Interface mutations in an antibody Fv designed against a Pyrenophora stress-response protein

A lone tyrosine on a strand is the only aromatic residue in a site otherwise made of helices and loops, where lysines and acidic side chains surround a few leucines and prolines. The site belongs to the target, a stress-response A/B barrel domain-containing protein from Pyrenophora. All structures and binding effects described are model predictions, and experiments might show something different.

Target sequence: MPKIMRLTLFKLPDQELVKSAIEMYNTLAQDAKKDGKQYIKLSQANAAHEDDRNQGYTLMARCIFESLDDMNYYDKEDEAHLKIKSQFKDKATAPPLVLYTDYHGP

Starting Fv sequences: VH: EVKLVESGGGLVQPGGSLSLSCAASGFTFTNHEDTWVRQPPGKALEWLALIRNGNDDDTTEYSASVKGRFTISRDNSQSILYLQMNALRAEDSATYYCTRSLSPDYAMTYWGQGTTLTVSS VL: DIQMTQSPASLSVSVGETVTITCRATKNVYDLLAWYQQKQGRSPQLLVYAASWLADGVPSRFSGSGSGTQFSLRINSLQSEDFGNYYCQHLRGSTYTFGGGTKLEIK

The predicted pose of the binder on its target:
């Protein structure tokens, strides 16, 4: 089964929150556990460069999972991720855009 | 246009069995979390079971009220969700709904119209 | 398991009024909370997901708020088509418990 690459884009207009979110995603792969073990293969976030085509998105988070089941756990059960999600909820101006694809890299 | 349609409800005697089906059409995404929810006449909604994509096989979970008696399954190639109900009791009488989420991290976005089960002698 | 306590159980109000329905969870459910509307004789319809995002096609007079263990659904400028039953539901983990419901009656 191929790995899953997931991209989550946020409309967070407050740049201090963008910085805070980047810090949280940078530690997420270490903090998040499934059955007591790390399961996220990569978690990182970066501020979007300004571009008229951005459609208001300011932050891009990228995660890599071994499987769809791990991504489903991330969405429904992972307390480290749910904490991040709830913390920025009231500050985002729209629901995040979520895309995911097969990933064949390391 | 997305659509969920339940079928298979009816009148069954206590102790009997019945299988419900839910046909899904119009969906363009393939990572689904589907559930069955029931509502006895005049009462609240009760979640029963879920099925979602897993690594090898779909993952299932059940409420305590139906675990061991009900089995959720689906045929992903035909887009049909099933609920096999065994050892039926009078308290299982309800309208049964199938649901589908928009994605694994969202709520029950789509609902069928419901099919009614009556368990009575 | 996480239990949901929904209040009030019923409410009788006039068109144009503002109502608030509340939902309390016995454990932290973060923002994994949804609200549904069910009109008499109909299937439930999703109103709010992730505590505060409106589902497609839901009028802006509806709003959800809260996180953790306390949540609210607010309906501003109540319309005659808003009567019916309202349910909250948590979606944390692998069991998805509904609240007991709120019957909204329009005078």
């Amino acid at each position: 089964m191929p790995k899953i690459m997931r991209l989550t884009l946020f409309k967070l207009p407050d740049q201090e929150l963008v910085k805070s979110a980047i810090e949280m995603y940078n530690t997420l792969a270490q903090d998040a556990k499934k059955d007591g073990k790390q399961y996220i293969k990569l978690s990182q976030a970066n501020a979007a460069h300004e571009d008229d085509r951005n459609q208001g998105y300011t932050l891009m988070a990228r995660c890599i999972f071994e499987s769809l089941d791990d991504m489903n756990y991330y969405d429904k059960e992972d307390e480290a991720h749910l904490k991040i999600k709830s913390q920025f909820k009231d500050k985002a101006t729209a629901p995040p855009l979520v895309l995911y694809t097969d990933y064949h890299g390391p | 246009e997305v659509k969920l349609v339940e079928s298979g409800g009816g009148l069954v005697q206590p102790g009997g069995s019945l299988s419900l089906s839910c046909a899904a059409s119009g969906f363009t995404f393939t990572n689904h979390e589907d559930t069955w929810v029931r509502q006895p006449p005049g009462k609240a909604l009760e979640w029963l079971a879920l099925i979602r994509n897993g690594n090898d096989d779909d993952t299932t979970e059940y409420s305590a009220s139906v675990k061991g008696r009900f089995t959720i399954s689906r045929d992903n190639s035909q887009s049909i969700l099933y609920l096999q109900m065994n050892a039926l009791r009078a308290e299982d009488s309800a309208t049964y709904y199938c649901t589908r989420s928009l994605s694994p991290d969202y709520a029950m976005t789509y609902w069928g119209q419901g099919t009614t089960l009556t368990v009575s002698s | 398991d996480i239990q949901m306590t929904q209040s009030p159980a019923s409410l009788s109000v006039s068109v144009g009024e503002t109502v608030t329905i509340t939902c309390r969870a016995t454990k932290n459910v973060y923002d994994l909370l949804a609200w549904y509307q069910q009109k008499q004789g109909r299937s439930p319809q999703l109103l709010v997901y992730a505590a505060s995002w409106l589902a497609d096609g839901v009028p802006s007079r509806f709003s959800g708020s809260g996180s953790g263990t306390q949540f609210s659904l607010r309906i501003n400028s109540l319309q005659s088509e808003d009567f019916g039953n309202y349910y909250c539901q948590h979606l944390r983990g692998s069991t998805y418990t509904f609240g007991g419901g709120t019957k909204l009656e329009i005078k």

Binder residues are marked HC for the heavy chain or LC for the light chain, and unmarked residues belong to the target. Numbering is sequential along each chain. Each candidate is made from, and compared with, the best design so far, called the template.

In the starting design, HC Asn31 lies against Leu68 and hydrogen bonds to Tyr100, while CDR-H2 meets Ser67, Leu68 and Asn72. LC Tyr30 covers Glu79, Leu82 and Lys83, and LC Trp53 rests on Lys89 and the loop from Ala92 to Pro95. In CDR-L3, LC Arg92 forms a salt bridge with Glu79, and the backbone of LC Gly93 bonds to that of Lys76.

The first candidate changes HC Asn55 to Asp in CDR-H2, a mutation predicted to be harmless but of no clear benefit. The aspartate keeps the hydrogen bond to Ser67 and adds packing and backbone-mediated hydrogen bonds with Asp69. It also brings a negative charge close to that acidic residue, which may offset the gains. The template stays as it is.

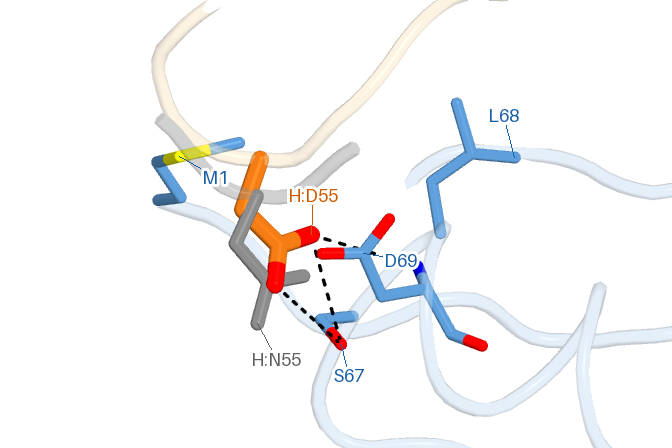
HC Asn55 to Asp, with the old side chain in gray, the new one in orange, and target residues Met1, Ser67, Leu68 and Asp69 in blue. In every panel, a dashed line is a polar contact in that particular model; the description keeps to bonds found in a majority of the models.

Changing LC Tyr30 to Glu in CDR-L1 is expected to reduce affinity sharply. The tyrosine lies across Glu79, Leu82 and Lys83, whereas the mutant cannot be placed reliably on the target. A carboxylate is plausibly a poor neighbor for both the acidic Glu79 and the nonpolar Leu82, although there is no dependable structure to confirm this.

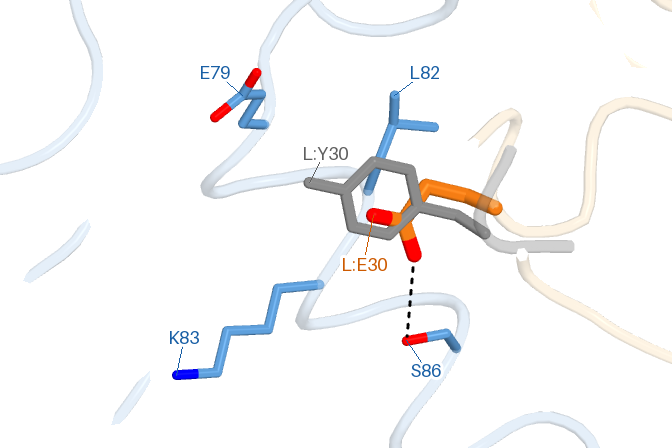
LC Tyr30 to Glu, shown with Glu79, Leu82, Lys83 and Ser86.

With LC Tyr49 to Met and LC Tyr96 to Trp together, the modelled interface deteriorates severely. In the template, the framework residue LC Tyr49 only grazes Pro95, and LC Tyr96 in CDR-L3 only grazes Lys76. The candidate has no trustworthy binding orientation. Such light contacts do not explain so large a loss, and neither mutation can be singled out.

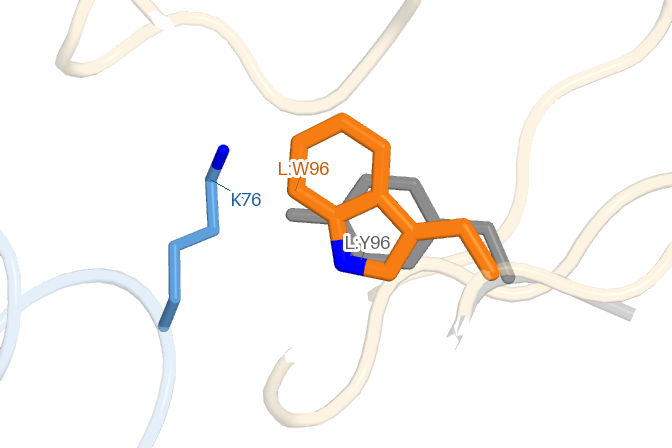
LC Tyr96 to Trp, shown with Lys76.

The pairing of HC Gly54 to Arg with LC Tyr30 to Leu is predicted to be harmful. The glycine sits at the edge of Asp69, and the arginine finds no stable partner. The leucine keeps Glu79 and Leu82 but trades Lys83 for Glu77, and the Fv shifts on the target. New contacts appear, including a hydrogen bond from LC Asn28 to Glu79, but HC Asn55 loses Ser67, LC Leu32 leaves Leu82, and LC Gly93 loses its backbone bond to Lys76. This rearrangement may account for the result, whichever mutation drives it.

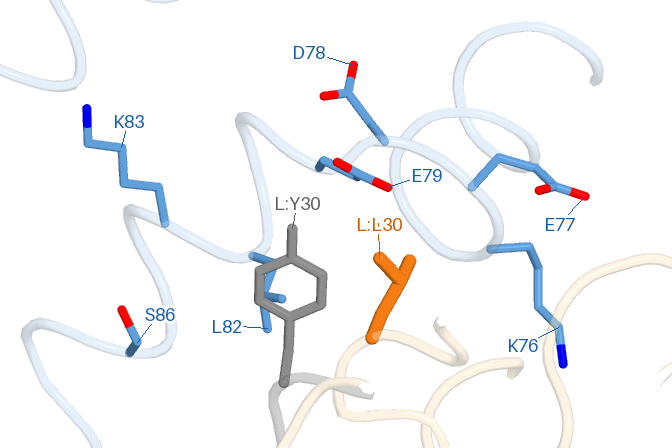
LC Tyr30 to Leu, with target residues including Glu77, Glu79, Leu82 and Lys83.

Combining HC Asn53 to Leu with LC Tyr30 to Ser leaves expected affinity about the same. HC Leu53 still rests against Leu68 but lacks the backbone hydrogen bond to Asn72, and the small LC Ser30 reaches only Leu82. HC Asn55 gains a backbone hydrogen bond to Asp69, which may compensate in part. An aromatic ring at LC position 30 therefore seems dispensable, at least in this pairing. Neither mutation is carried forward.

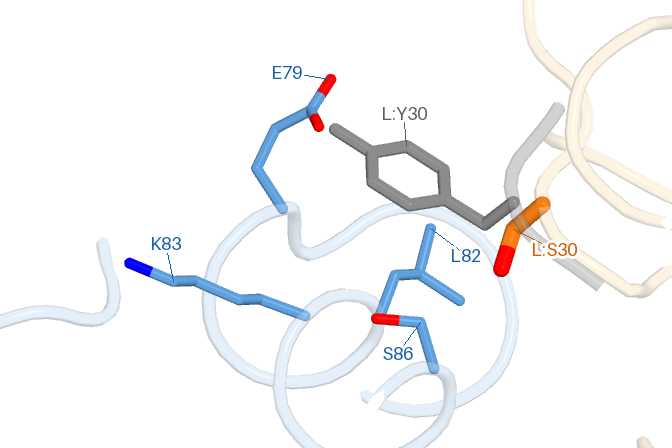
LC Tyr30 to Ser, shown with Glu79, Leu82, Lys83 and Ser86.

HC Asp105 to Arg, made alongside LC Tyr49 to Ile, is expected to reduce affinity. The CDR-H3 mutation removes a negative charge near Asp75 and gives a backbone hydrogen bond to Lys76, while HC Tyr106 gains a hydrogen bond to Asp75. On the light chain, the isoleucine loses the slight contact with Pro95, and LC Trp53 exchanges Ala94 for Pro96. The heavy-chain changes look favorable, so the cost may lie around the target loop, but the effects are not separated.

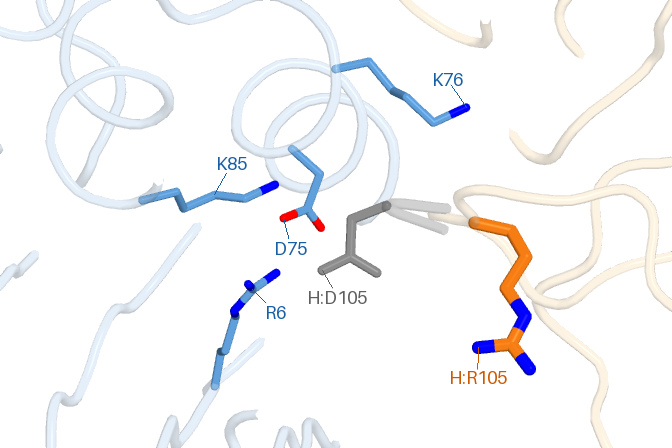
HC Asp105 to Arg, shown with Arg6, Asp75, Lys76 and Lys85.

When HC Pro104 to Val accompanies LC Tyr49 to Pro, the modelled interface deteriorates. The backbone hydrogen bond from HC Pro104 to Lys76 gives way to faint valine contacts with Arg6, Asp75 and Val98, although HC Tyr106 picks up Asp75 and Lys85. LC Pro49 makes no lasting contact, and LC Trp53 again moves from Ala94 to Pro96. Every candidate lacking LC Tyr49 fares worse, which suggests that its ring helps position the tryptophan, though each also carries another mutation.

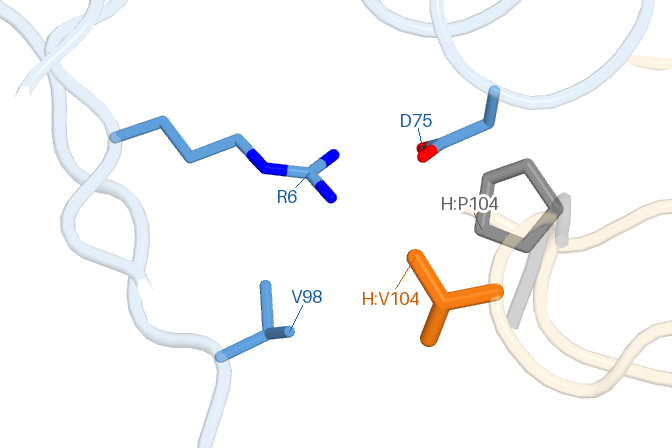
HC Pro104 to Val near Arg6, Asp75 and Val98, with the old binder laid onto the new pose.

HC Asn55 to Asp together with LC Tyr30 to Phe is predicted to be helpful, and this candidate becomes the template. The aspartate keeps Ser67 and hydrogen bonds to the backbone of Leu68 and Asp69, an arrangement that suits a carboxylate at the start of a helix despite the nearby like charge. The phenylalanine covers Glu79, Leu82 and Lys83 as the tyrosine does, without the hydroxyl. Because the aspartate alone changes little, the gain probably comes from the phenylalanine or from the combination.

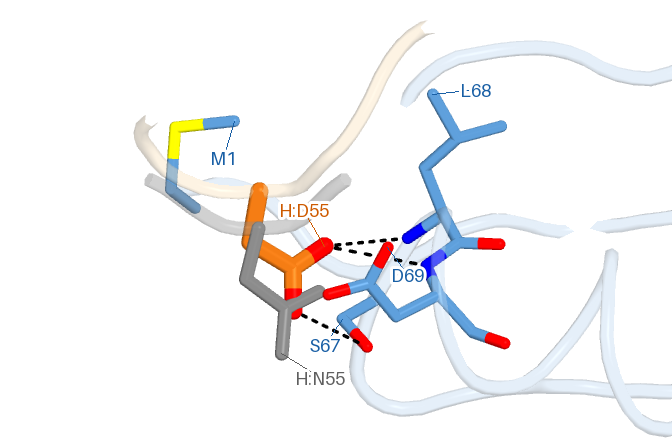
HC Asn55 to Asp, shown with Met1, Ser67, Leu68 and Asp69.

Mutating LC Asp31 to Asn in CDR-L1 is predicted to be very harmful. In the new template, this aspartate lies against Lys85 and forms salt bridges with Lys85 and Lys89. The asparagine merely brushes Lys85, and LC Ala50 loses its backbone hydrogen bond to Lys89, which now touches LC Ser67. Since the two side chains are nearly the same size, loss of the negative charge is the likely cause.

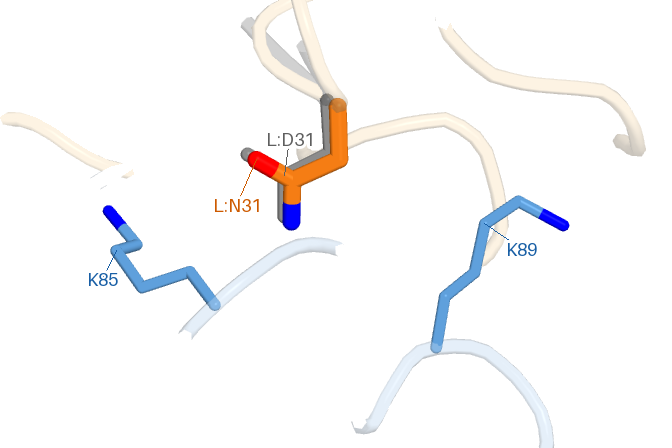
LC Asp31 to Asn, shown with Lys85 and Lys89.

A candidate carrying LC Ser52 to Asp and LC Tyr96 to Phe is expected to reduce affinity greatly. Where the serine hardly reaches Lys89, the aspartate forms a salt bridge, but it also approaches the like-charged Asp90. The phenylalanine lacks the hydroxyl with which LC Tyr96 can bond to Lys76, and that template hydrogen bond disappears. HC Asp55 also loses the Leu68 backbone, and LC Asp31 no longer packs against Lys85. Charge repulsion and the missing bond to Lys76 could both contribute.

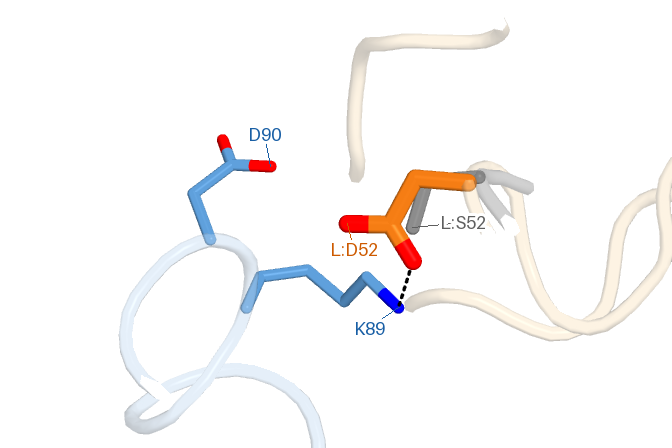
LC Ser52 to Asp, shown with Lys89 and Asp90.

After the mutation of LC Arg92 to Tyr, the modelled interface is about as good as before. The salt bridge to Glu79 becomes a hydrogen bond, and the ring adds packing against Glu77 and Leu82. The exchange appears roughly even, and the template keeps its arginine.

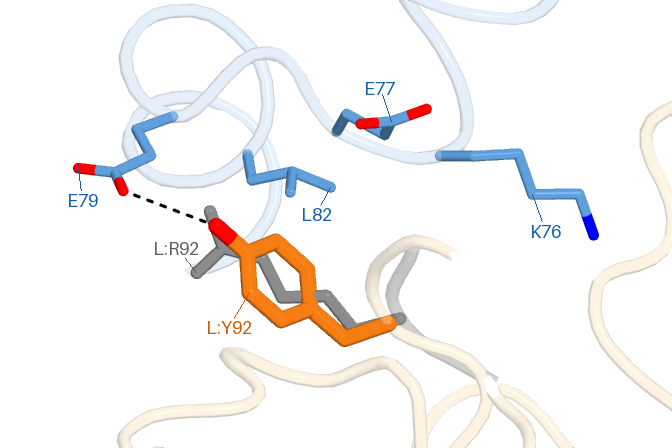
LC Arg92 to Tyr, shown with Lys76, Glu77, Glu79 and Leu82.

LC Ala51 to Tyr with LC Leu91 to Gln is predicted to be harmless, without improving on the template. Unlike the alanine, the tyrosine reaches the target, lying against Lys89 and Asp90 and hydrogen bonding to the latter. The glutamine bonds to Lys76 in place of the leucine's backbone. LC Ser52 gains a hydrogen bond to Lys89, while LC Asp31 loses its salt bridge there and its packing against Lys85. Gains and losses seem to cancel, and neither mutation is kept.

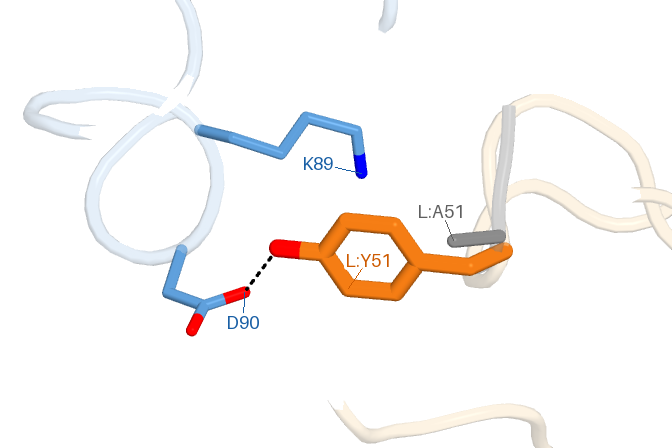
LC Ala51 to Tyr, shown with Lys89 and Asp90.

Changing LC Ser94 to Asn in CDR-L3 is expected to enhance affinity, and the mutation joins the template. The serine has no persistent contact with the target, and the asparagine only just reaches Glu77. This marginal contact does not explain the gain.

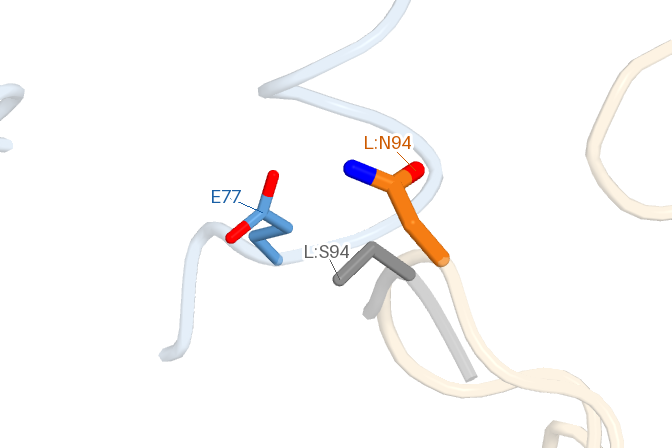
LC Ser94 to Asn, shown with Glu77.

With HC Arg52 to His in CDR-H2, the modelled interface deteriorates. The arginine only skims Asn72 in this template, whereas the histidine packs against it and forms a hydrogen bond. Elsewhere, HC Pro104 gains contact with Asp75 and LC Asp31 loses packing against Lys85. The contacts offer no clear reason for the decline.

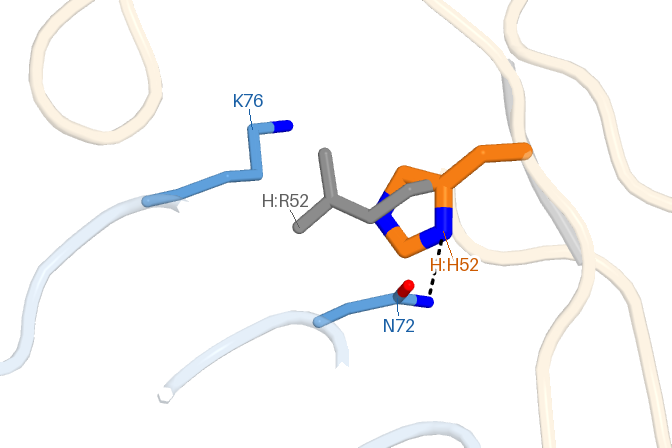
HC Arg52 to His, shown with Asn72 and Lys76.

The mutation of LC Gly93 to Ile is predicted to be harmful. The backbone-to-backbone hydrogen bond with Lys76 is replaced by a glancing contact, and LC Asp31 again loses packing against Lys85. Glycine can adopt backbone angles that a branched residue cannot, so the isoleucine may keep CDR-L3 from taking the shape this bond requires.

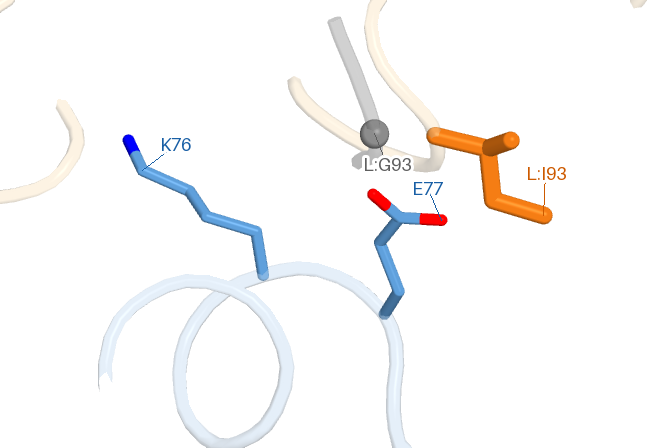
LC Gly93 to Ile, shown with Lys76 and Glu77.

The best design overall carries HC Asn55 to Asp, LC Tyr30 to Phe and LC Ser94 to Asn. Its modelled interface improves greatly on the start and is predicted with moderate confidence.

Final Fv sequences: VH: EVKLVESGGGLVQPGGSLSLSCAASGFTFTNHEDTWVRQPPGKALEWLALIRNGDDDDTTEYSASVKGRFTISRDNSQSILYLQMNALRAEDSATYYCTRSLSPDYAMTYWGQGTTLTVSS VL: DIQMTQSPASLSVSVGETVTITCRATKNVFDLLAWYQQKQGRSPQLLVYAASWLADGVPSRFSGSGSGTQFSLRINSLQSEDFGNYYCQHLRGNTYTFGGGTKLEIK

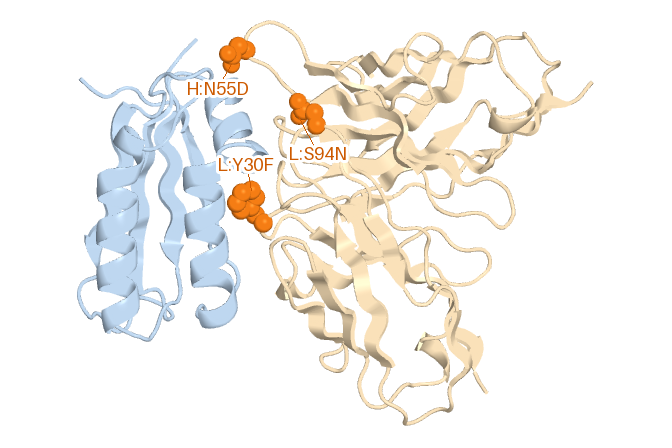
The whole final complex, with the target in pale blue, the binder in pale orange and the side chains that differ from the start as orange spheres.

Against this target, the predictions favor a binder that gives the helical lysines suitable partners. The clearest case is an acidic side chain at LC position 31 beside Lys85. Lys76 is held by a salt bridge from HC Glu33, a hydrogen bond from LC Tyr96 and the backbone of LC Gly93. Around Leu82, the favored design has LC Leu32 and an uncharged residue at LC position 30, with phenylalanine faring best alongside HC Asp55 at the start of the Leu68 helix. Glu79 accepts arginine or tyrosine at LC position 92. HC Asn31 meets Tyr100, and the aromatic LC Tyr49 and LC Trp53 cover the loop around Pro95. LC Asn94 and HC Arg52 are also preferred, for reasons the contacts leave open.

The predictions argue against glutamate at LC position 30, neutralizing LC Asp31, and a bulky branched residue at LC position 93. Less firmly, since the evidence comes from paired mutations, they also disfavor replacing LC Tyr49 or LC Tyr96 and placing an acid beside Asp90.